Client: The target is a bacterial thioredoxin domain-containing protein: MRWLQNLFTRRTGGRTMAALTAGTKAPDFELRTIDGKPFALRDELARRPVVLTFFKGSCPVCQYAFPFLERLHKAYGGKNVALVGVSQDDAKATLAFMKDFGVTFPVLLDDPRLYAASNAYGLTNVPTVFWIGQDGEIEVSSVGWVKSDFEEIGRKMAEAGKTPPAALFKPGEEVRDFRPG

The starting minibinder is: MTLVELLMDALLRGDSRKARGYHAVMAEARADDPAKLEEIKRQFEDWKRKYGGDSDDARLDAADLEYFLQPL

Co-folded model of the target and the binder:
Amino acid sequence: MRWLQNLFTRRTGGRTMAALTAGTKAPDFELRTIDGKPFALRDELARRPVVLTFFKGSCPVCQYAFPFLERLHKAYGGKNVALVGVSQDDAKATLAFMKDFGVTFPVLLDDPRLYAASNAYGLTNVPTVFWIGQDGEIEVSSVGWVKSDFEEIGRKMAEAGKTPPAALFKPGEEVRDFRPG
Amino acid sequence: MTLVELLMDALLRGDSRKARGYHAVMAEARADDPAKLEEIKRQFEDWKRKYGGDSDDARLDAADLEYFLQPL
């Protein structure tokens, strides 16, 4: 199995995989929600921008980031921008994470046998968050926990919703600038 | 200083730019270079023994790197 992965890496011509950067086109995909509902990125982008967040439940940095993502979802998520998780776990582990960390936004399953969406986006670390505009361009690409990137995502969500931006963090809240994931 | 020591020093100092750079080198090793990855794991065990219990931030940063170095 691992020698096939090495051959695949060499065949793509890349030295290392890296998360897609801002200014690149978001790969299209079709996945299912944890409830089995279909989700096609192209169809969602026809309606609104998408924040995609890739994660794994055992990741400590994901556990740190997702409560803040839930704040953004409650403040701004909905008709004008969709916040969507992409789990690298099976359904059982994904449900447990959503319960433990209070996640209410939709979560898709990226089949752990294939990781098709994760590989198309070049993931090497989780969490990895993308802001994808309706034209399919990645406008923010954030690897790990980067406080300023999550603040930028919040500003973009507020703009899409035509809402004055609210502070993502409470007064006096100690929030790390960076956790690499 | 080893790569792990450089990363952990940058994290503890709050130097996010340097920490990102050092971590990216580790991500490349994890993807491409099993021998380099094994050396990083040895450096991390050494770092944990010397410093991993020194503060809440050191424990947190160690847990993050422990997760990162697990097999995918």
């Amino acid at each position: 199995m691992r020698w096939l992965q090495n051959l695949f890496t060499r065949r793509t011509g890349g030295r290392t995989m890296a998360a897609l950067t801002a200014g690149t086109k978001a790969p299209d995909f079709e996945l299912r929600t944890i409830d089995g509902k279909p989700f096609a990125l192209r169809d969602e982008l026809a309606r609104r921008p998408v924040v995609l967040t890739f994660f794994k439940g055992s990741c400590p940095v994901c556990q740190y980031a997702f409560p803040f993502l839930e704040r953004l979802h409650k403040a701004y998520g909905g008709k004008n921008v969709a916040l969507v998780g992409v789990s690298q776990d099976d359904a059982k582990a994904t449900l447990a994470f959503m319960k433990d960390f209070g996640v209410t936004f939709p979560v898709l399953l990226d089949d752990p046998r294939l990781y098709a969406a994760s590989n198309a986006y070049g993931l090497t670390n989780v969490p990895t968050v993308f802001w994808i505009g309706q034209d399919g361009e990645i406008e923010v690409s954030s690897v790990g926990w980067v406080k300023s990137d999550f603040e930028e995502i919040g500003r973009k969500m507020a703009e899409a919703g035509k809402t004055p931006p609210a502070a993502l963090f409470k007064p006096g809240e100690e929030v790390r600038d960076f956790r690499p994931g | 200083m080893t790569l792990v020591e450089l990363l952990m020093d940058a994290l503890l100092r709050g130097d996010s730019r340097k920490a990102r750079g050092y971590h990216a080198v580790m991500a490349e090793a994890r993807a491409d270079d099993p021998a380099k990855l094994e050396e990083i794991k040895r450096q991390f065990e050494d770092w944990k023994r010397k410093y991993g219990g020194d503060s809440d931030d050191a424990r947190l940063d160690a847990a993050d790197l422990e997760y990162f170095l697990q097999p995918l």

Consultant: Every structure and outcome here is computed by a prediction model, with nothing measured in a lab.

Client: The first mutant is D32P/F68L. In the binder, loop residue D32 rests against target T16, and F68 in helix 4 against target N125. How does it fare?

Consultant: Predicted binding is greatly reduced, and no reliable bound arrangement emerges. Proline may constrain the loop, or leucine may fit less well than the ring, but the pair doesn't separate these possibilities. The starting design remains the running best.

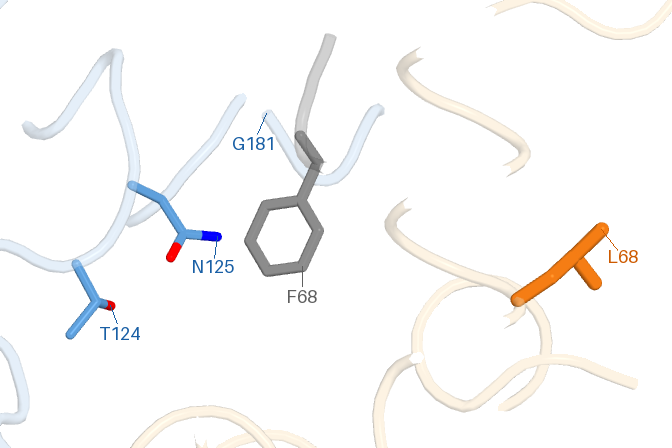
F68L on the earlier pose near target T124, N125 and G181, with the old side chain gray, the new orange and target residues blue. Throughout, dashed lines are the polar contacts of just the one model drawn; the text goes by what most predictions agree on, which may be fewer bonds.

Client: What about R20L/D64E? Binder R20 in helix 2 touches target F178, while D64 in helix 4 touches target V61 and forms a salt bridge with target R179.

Consultant: It comes out far behind in the prediction. E64 keeps the salt bridge and L20 adds target M1 and L4, but the binder shifts and its L60 loses target R179. The longer acid may hold its partner at the expense of the surrounding fit.

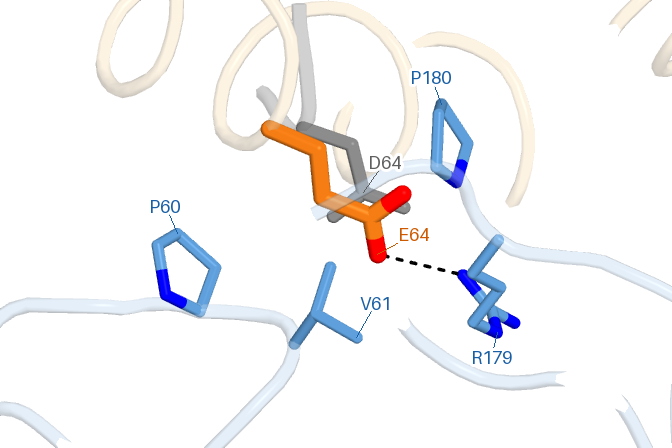
D64E beside target P60, V61, R179 and P180.

Client: And R20W/P71E? R20 lies against target F178, and the binder's loop residue P71 only grazes target R2.

Consultant: The pair is predicted to be very harmful. The binder has no dependable placement, so contacts can't tell us whether the bulky ring or the acid replacing proline is responsible.

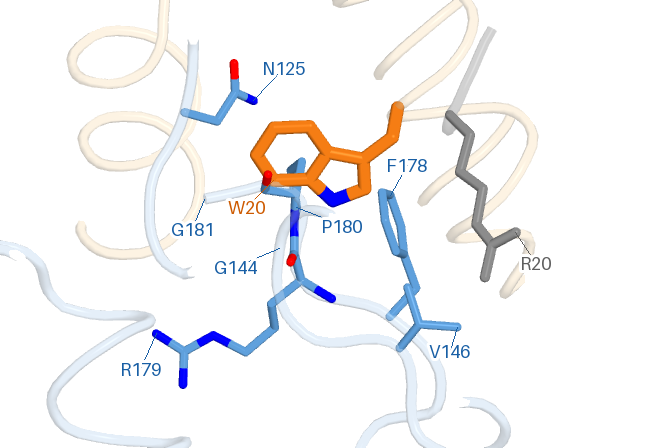
R20W overlaid on the earlier pose, near target V146, F178 and P180.

Client: H23F/L60I changes a helix 2 residue touching target P180 and a helix 4 residue touching target R179. What happens?

Consultant: Predicted binding is essentially unchanged, and the changes aren't kept. F23 meets target F178 and P180, and I60 still meets target R179. Exchanging one ring for another and one aliphatic chain for another probably preserves the packing.

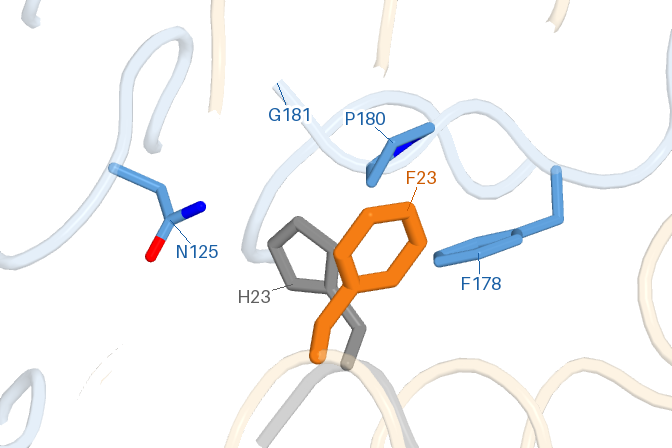
H23F with target N125, F178, P180 and G181.

Client: What does D64L/L72Y do? Binder D64 pairs with target R179, while L72, at the binder's tail, has no consistent partner.

Consultant: It underperforms badly in silico, with no trustworthy docking. Leucine cannot form the salt bridge, which is a plausible cause, though the tyrosine may contribute.

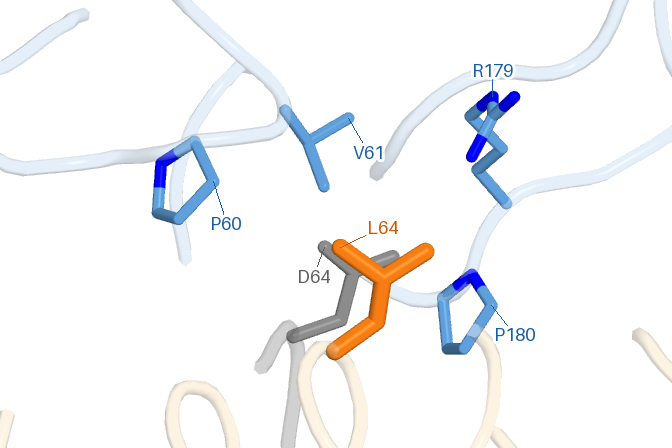
D64L near target P60, V61, R179 and P180.

Client: How about R20F/Y67E? R20 contacts target F178, and Y67 in helix 4 lies across target S58, C59 and P60.

Consultant: Predicted binding falls sharply, and the binder's position is uncertain. I suspect glutamate is a poor substitute for a ring covering that uncharged patch, but R20F could also matter.

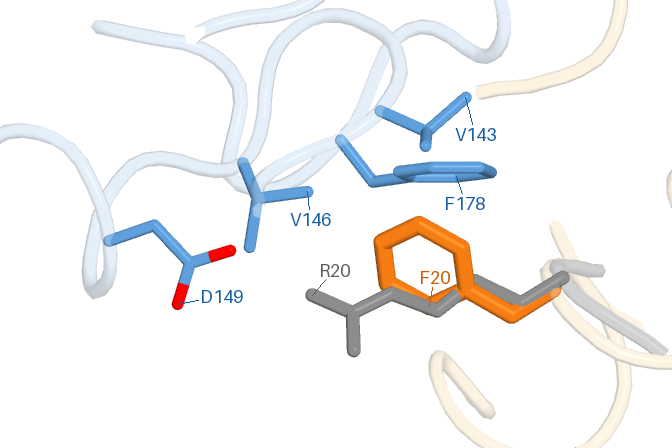
R20F overlaid on the earlier pose, near target V143, V146, D149 and F178.

Client: Take R30Q/L60Q. R30 in helix 2 hydrogen-bonds to the backbone of target T124, and L60 leans on target R179.

Consultant: This mutant is predicted to be harmful. Q60 keeps target R179 and adds a hydrogen bond to target R176, but Q30 has no lasting contact and the binder shifts. Glutamine may be too short to reach the backbone from position 30.

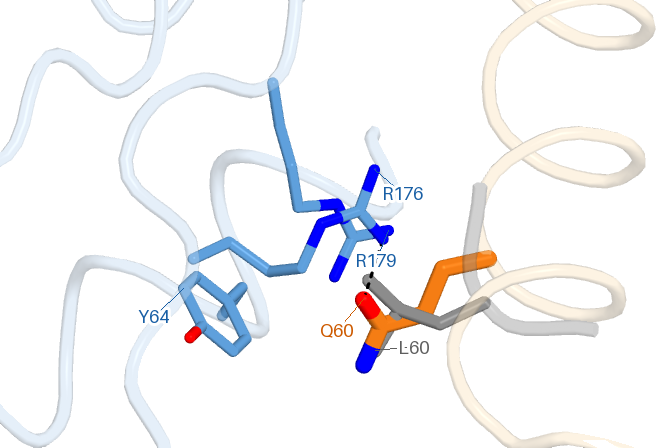
L60Q with target Y64, R176 and R179.

Client: And Y67V/L72E? That changes the ring over target S58, C59 and P60, along with the unengaged tail residue.

Consultant: It trails far behind the running best in the prediction, without a credible complex. Small, branched valine probably cannot cover the same surface, although the new charge at the tail is another suspect.

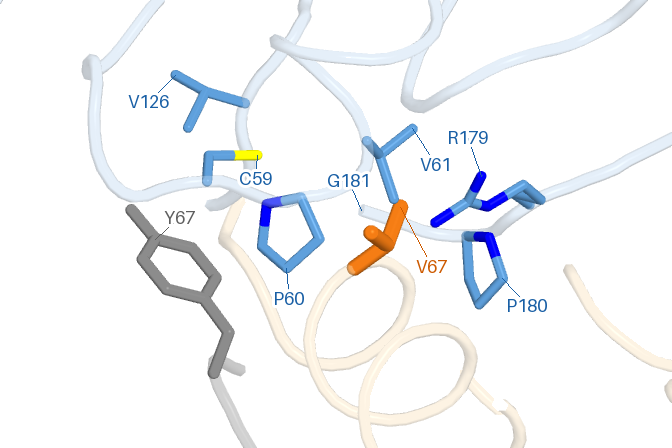
Y67V overlaid on the earlier pose, near target C59, P60, V61 and V126.

Client: What about A27I/Y67H? A27 in helix 2 just brushes target T124, and Y67 covers target S58 through P60.

Consultant: Predicted binding is improved, and this becomes the running best. I27 packs against target T124 and N125. H67 keeps the tyrosine's partners, reaches target K56 and hydrogen-bonds to target S58. Filling space at 27 and placing a polar ring at 67 could both help.

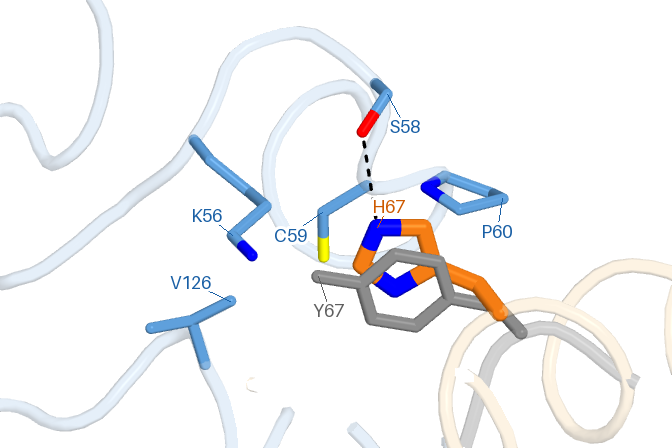
Y67H among target K56, S58, C59, P60 and V126.

Client: From there, what does E28L/H67R do? E28 in helix 2 has no regular partner, and H67 has the contacts you just described.

Consultant: It is predicted to be strongly harmful. L28 stays unengaged, while R67 retains only the packing against target P60 and brings its positive charge near target K56. Repulsion and the lost hydrogen bond are likely reasons.

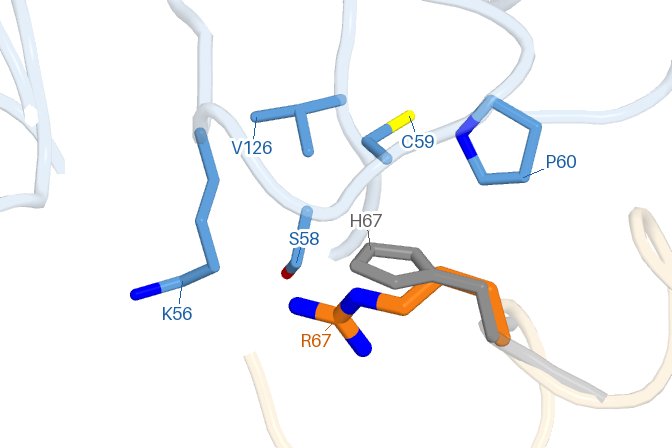
H67R beside target K56, S58, C59 and P60.

Client: And A31M/P71D? A31 in helix 2 lightly touches target M17, and binder P71 now skims target K56.

Consultant: It underperforms by a wide margin in silico, leaving no reliable contacts to read. Both mutants with an acid at 71 fare badly, so proline may usefully shape the tail, but each carries a second change.

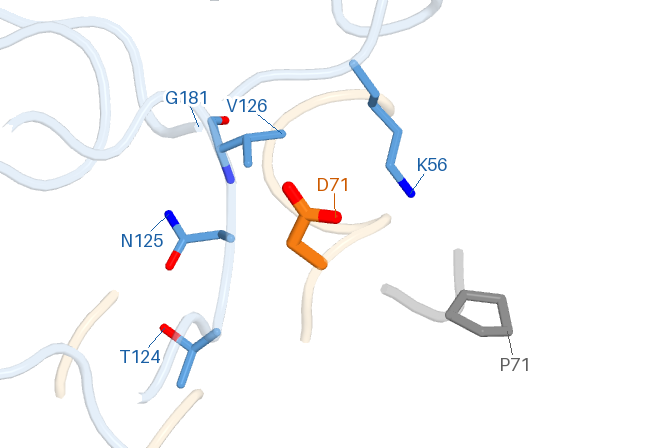
P71D overlaid on the earlier pose, near target K56, T124, N125 and V126.

Client: How does E28Q/R30P compare? Binder E28 is still free, and R30 bonds to the backbone of target T124.

Consultant: Predicted binding is reduced. Q28 scarcely reaches target M17, P30 has no stable partner, and the binder moves. Proline cannot donate that hydrogen bond and may also distort helix 2.

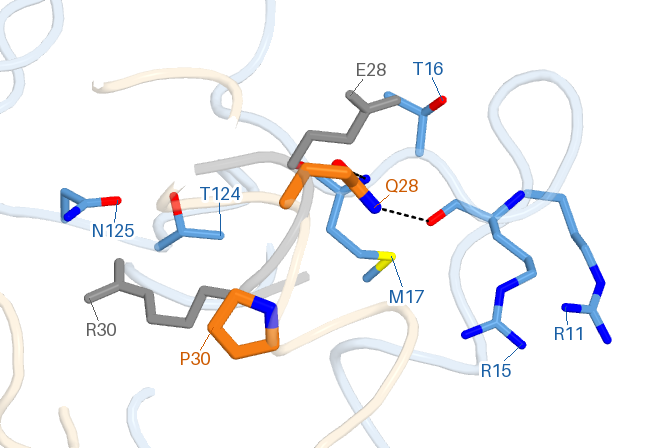
E28Q/R30P near target R11, M17, T124 and N125.

Client: What about H67Y/F68T? H67 spans target K56 and S58 through P60, while F68 touches target N125 and G181.

Consultant: The pair is predicted to be harmless, and the running best stays. Y67 loses the hydrogen bond to target S58, while T68 gains one to the backbone of target G181. These may offset each other, though contacts also change elsewhere. Position 68 apparently needn't be aromatic.

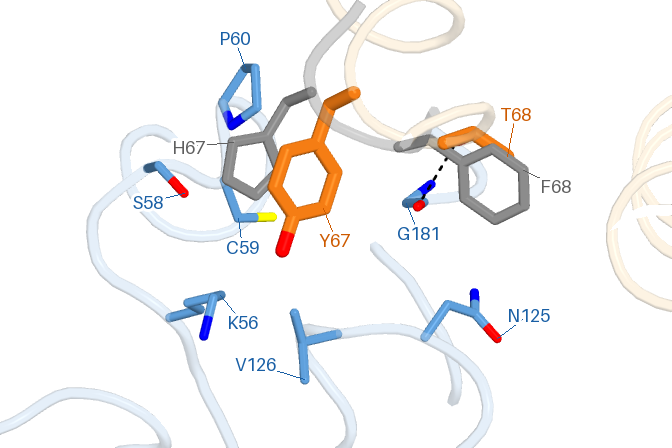
H67Y/F68T with target S58, C59, P60, N125 and G181.

Client: Consider K18A/D61Y. K18 in helix 2 makes no sustained contact, and D61 in helix 4 forms a salt bridge with target R176.

Consultant: It comes out ahead in the prediction, and both changes carry forward. A18 remains unengaged. Y61 hydrogen-bonds to target R176, which also regains a salt bridge with binder D57. That arginine may be well served by one acid and one neutral polar partner, though K18A could contribute indirectly.

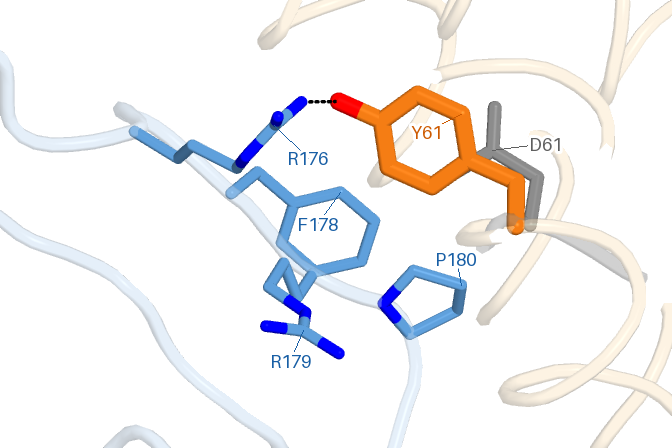
D61Y near target R176, F178, R179 and P180.

Client: And H23F/L60R? Binder H23 now touches target F178 and P180 and bonds to the backbone of target G181. L60 lies against target R176 and R179.

Consultant: This one underperforms in silico. F23 keeps the packing without the hydrogen bond, and R60 puts a positive charge near target R176. Since H23F is tolerated alongside L60I, repulsion seems the likelier cause, though the lost bond may count here.

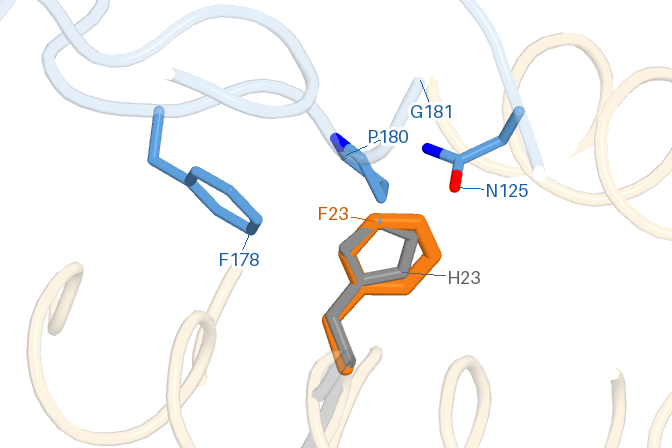
H23F beside target N125, F178, P180 and G181.

Client: What does H67Y/L72R do? H67 bonds to target S58, and binder L72 now rests on target L123 and T124.

Consultant: It is predicted to be harmful. Y67 covers target S58 through P60 and V126 but lacks the hydrogen bond, and R72 makes only glancing contacts. The missing bond and looser tail packing may each cost something.

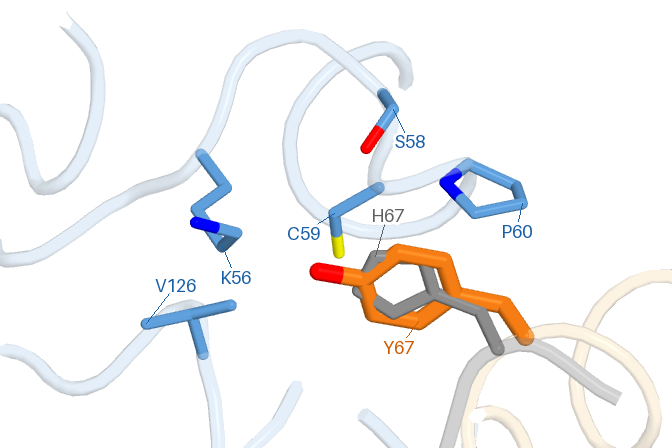
H67Y with target K56, S58, C59, P60 and V126.

Client: How about H67T/L72M, starting from those same contacts?

Consultant: It comes out behind in the prediction. M72 packs against target Q88 and L123, while T67 holds target C59 and P60 but loses S58. With the tail still engaged, the smaller side chain at 67 is the more likely explanation.

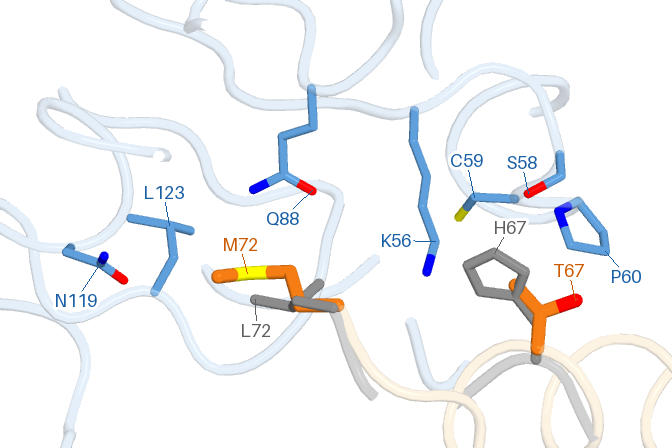
H67T/L72M near target S58, C59, P60, Q88 and L123.

Client: And R20W/R30K? Binder R20 lies against target V146 and F178, and R30 bonds to the backbone of target T124.

Consultant: It outperforms the running best in silico and replaces it. W20 contacts target L4, F8 and F178, while K30 keeps the backbone bond and also packs against target T124. A broad ring plausibly suits that hydrophobic cluster, although neither change is isolated. The contrast with R20W/P71E suggests that tryptophan's effect depends on its company, or that P71E causes the trouble there.

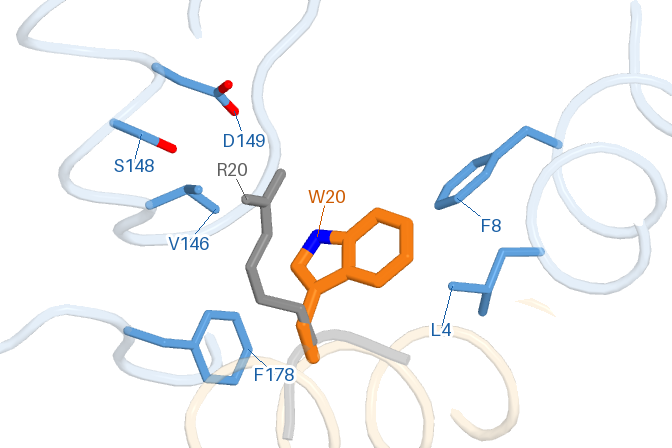
R20W among target L4, F8, V146 and F178.

Client: Which design is best overall?

Consultant: The one carrying K18A/R20W/A27I/R30K/D61Y/Y67H. Its predicted binding is far better than the start's, and its interface is modelled with confidence: MTLVELLMDALLRGDSRAAWGYHAVMIEAKADDPAKLEEIKRQFEDWKRKYGGDSDDARLYAADLEHFLQPL

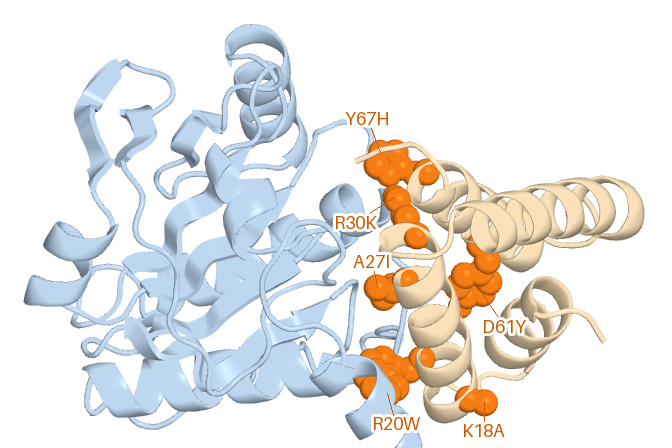
The final complex, with the target pale blue, the binder pale orange and side chains that differ from the start as orange spheres.

Client: So what does this target want from a binder?

Consultant: The changes come in pairs, so individual preferences are inferences. Around target F178 and P180, the predictions favor nonpolar packing from binder L11 and A19, a ring at 23, and tryptophan at 20 extending to target L4 and F8. Further along helix 2, they favor isoleucine at 27 and a long hydrogen-bond donor, lysine or arginine, at 30 for the backbone of target T124.

On helix 4, they favor meeting target R176 and R179 with aspartates at 57 and 64, an aliphatic residue at 60 and tyrosine at 61. Position 67 does best with a ring over target S58 through P60, with histidine adding a hydrogen bond. Position 68 takes phenylalanine or, alongside Y67, threonine. The favored tail keeps proline at 71 and leucine at 72, the latter against target Y115 and L123.

The predictions argue against positive charge at 60 or 67, where it approaches target R176 or K56. They also disfavor losing the ring at 67, replacing the aspartate at 64, putting glutamine or proline at 30, and placing an acid at 71.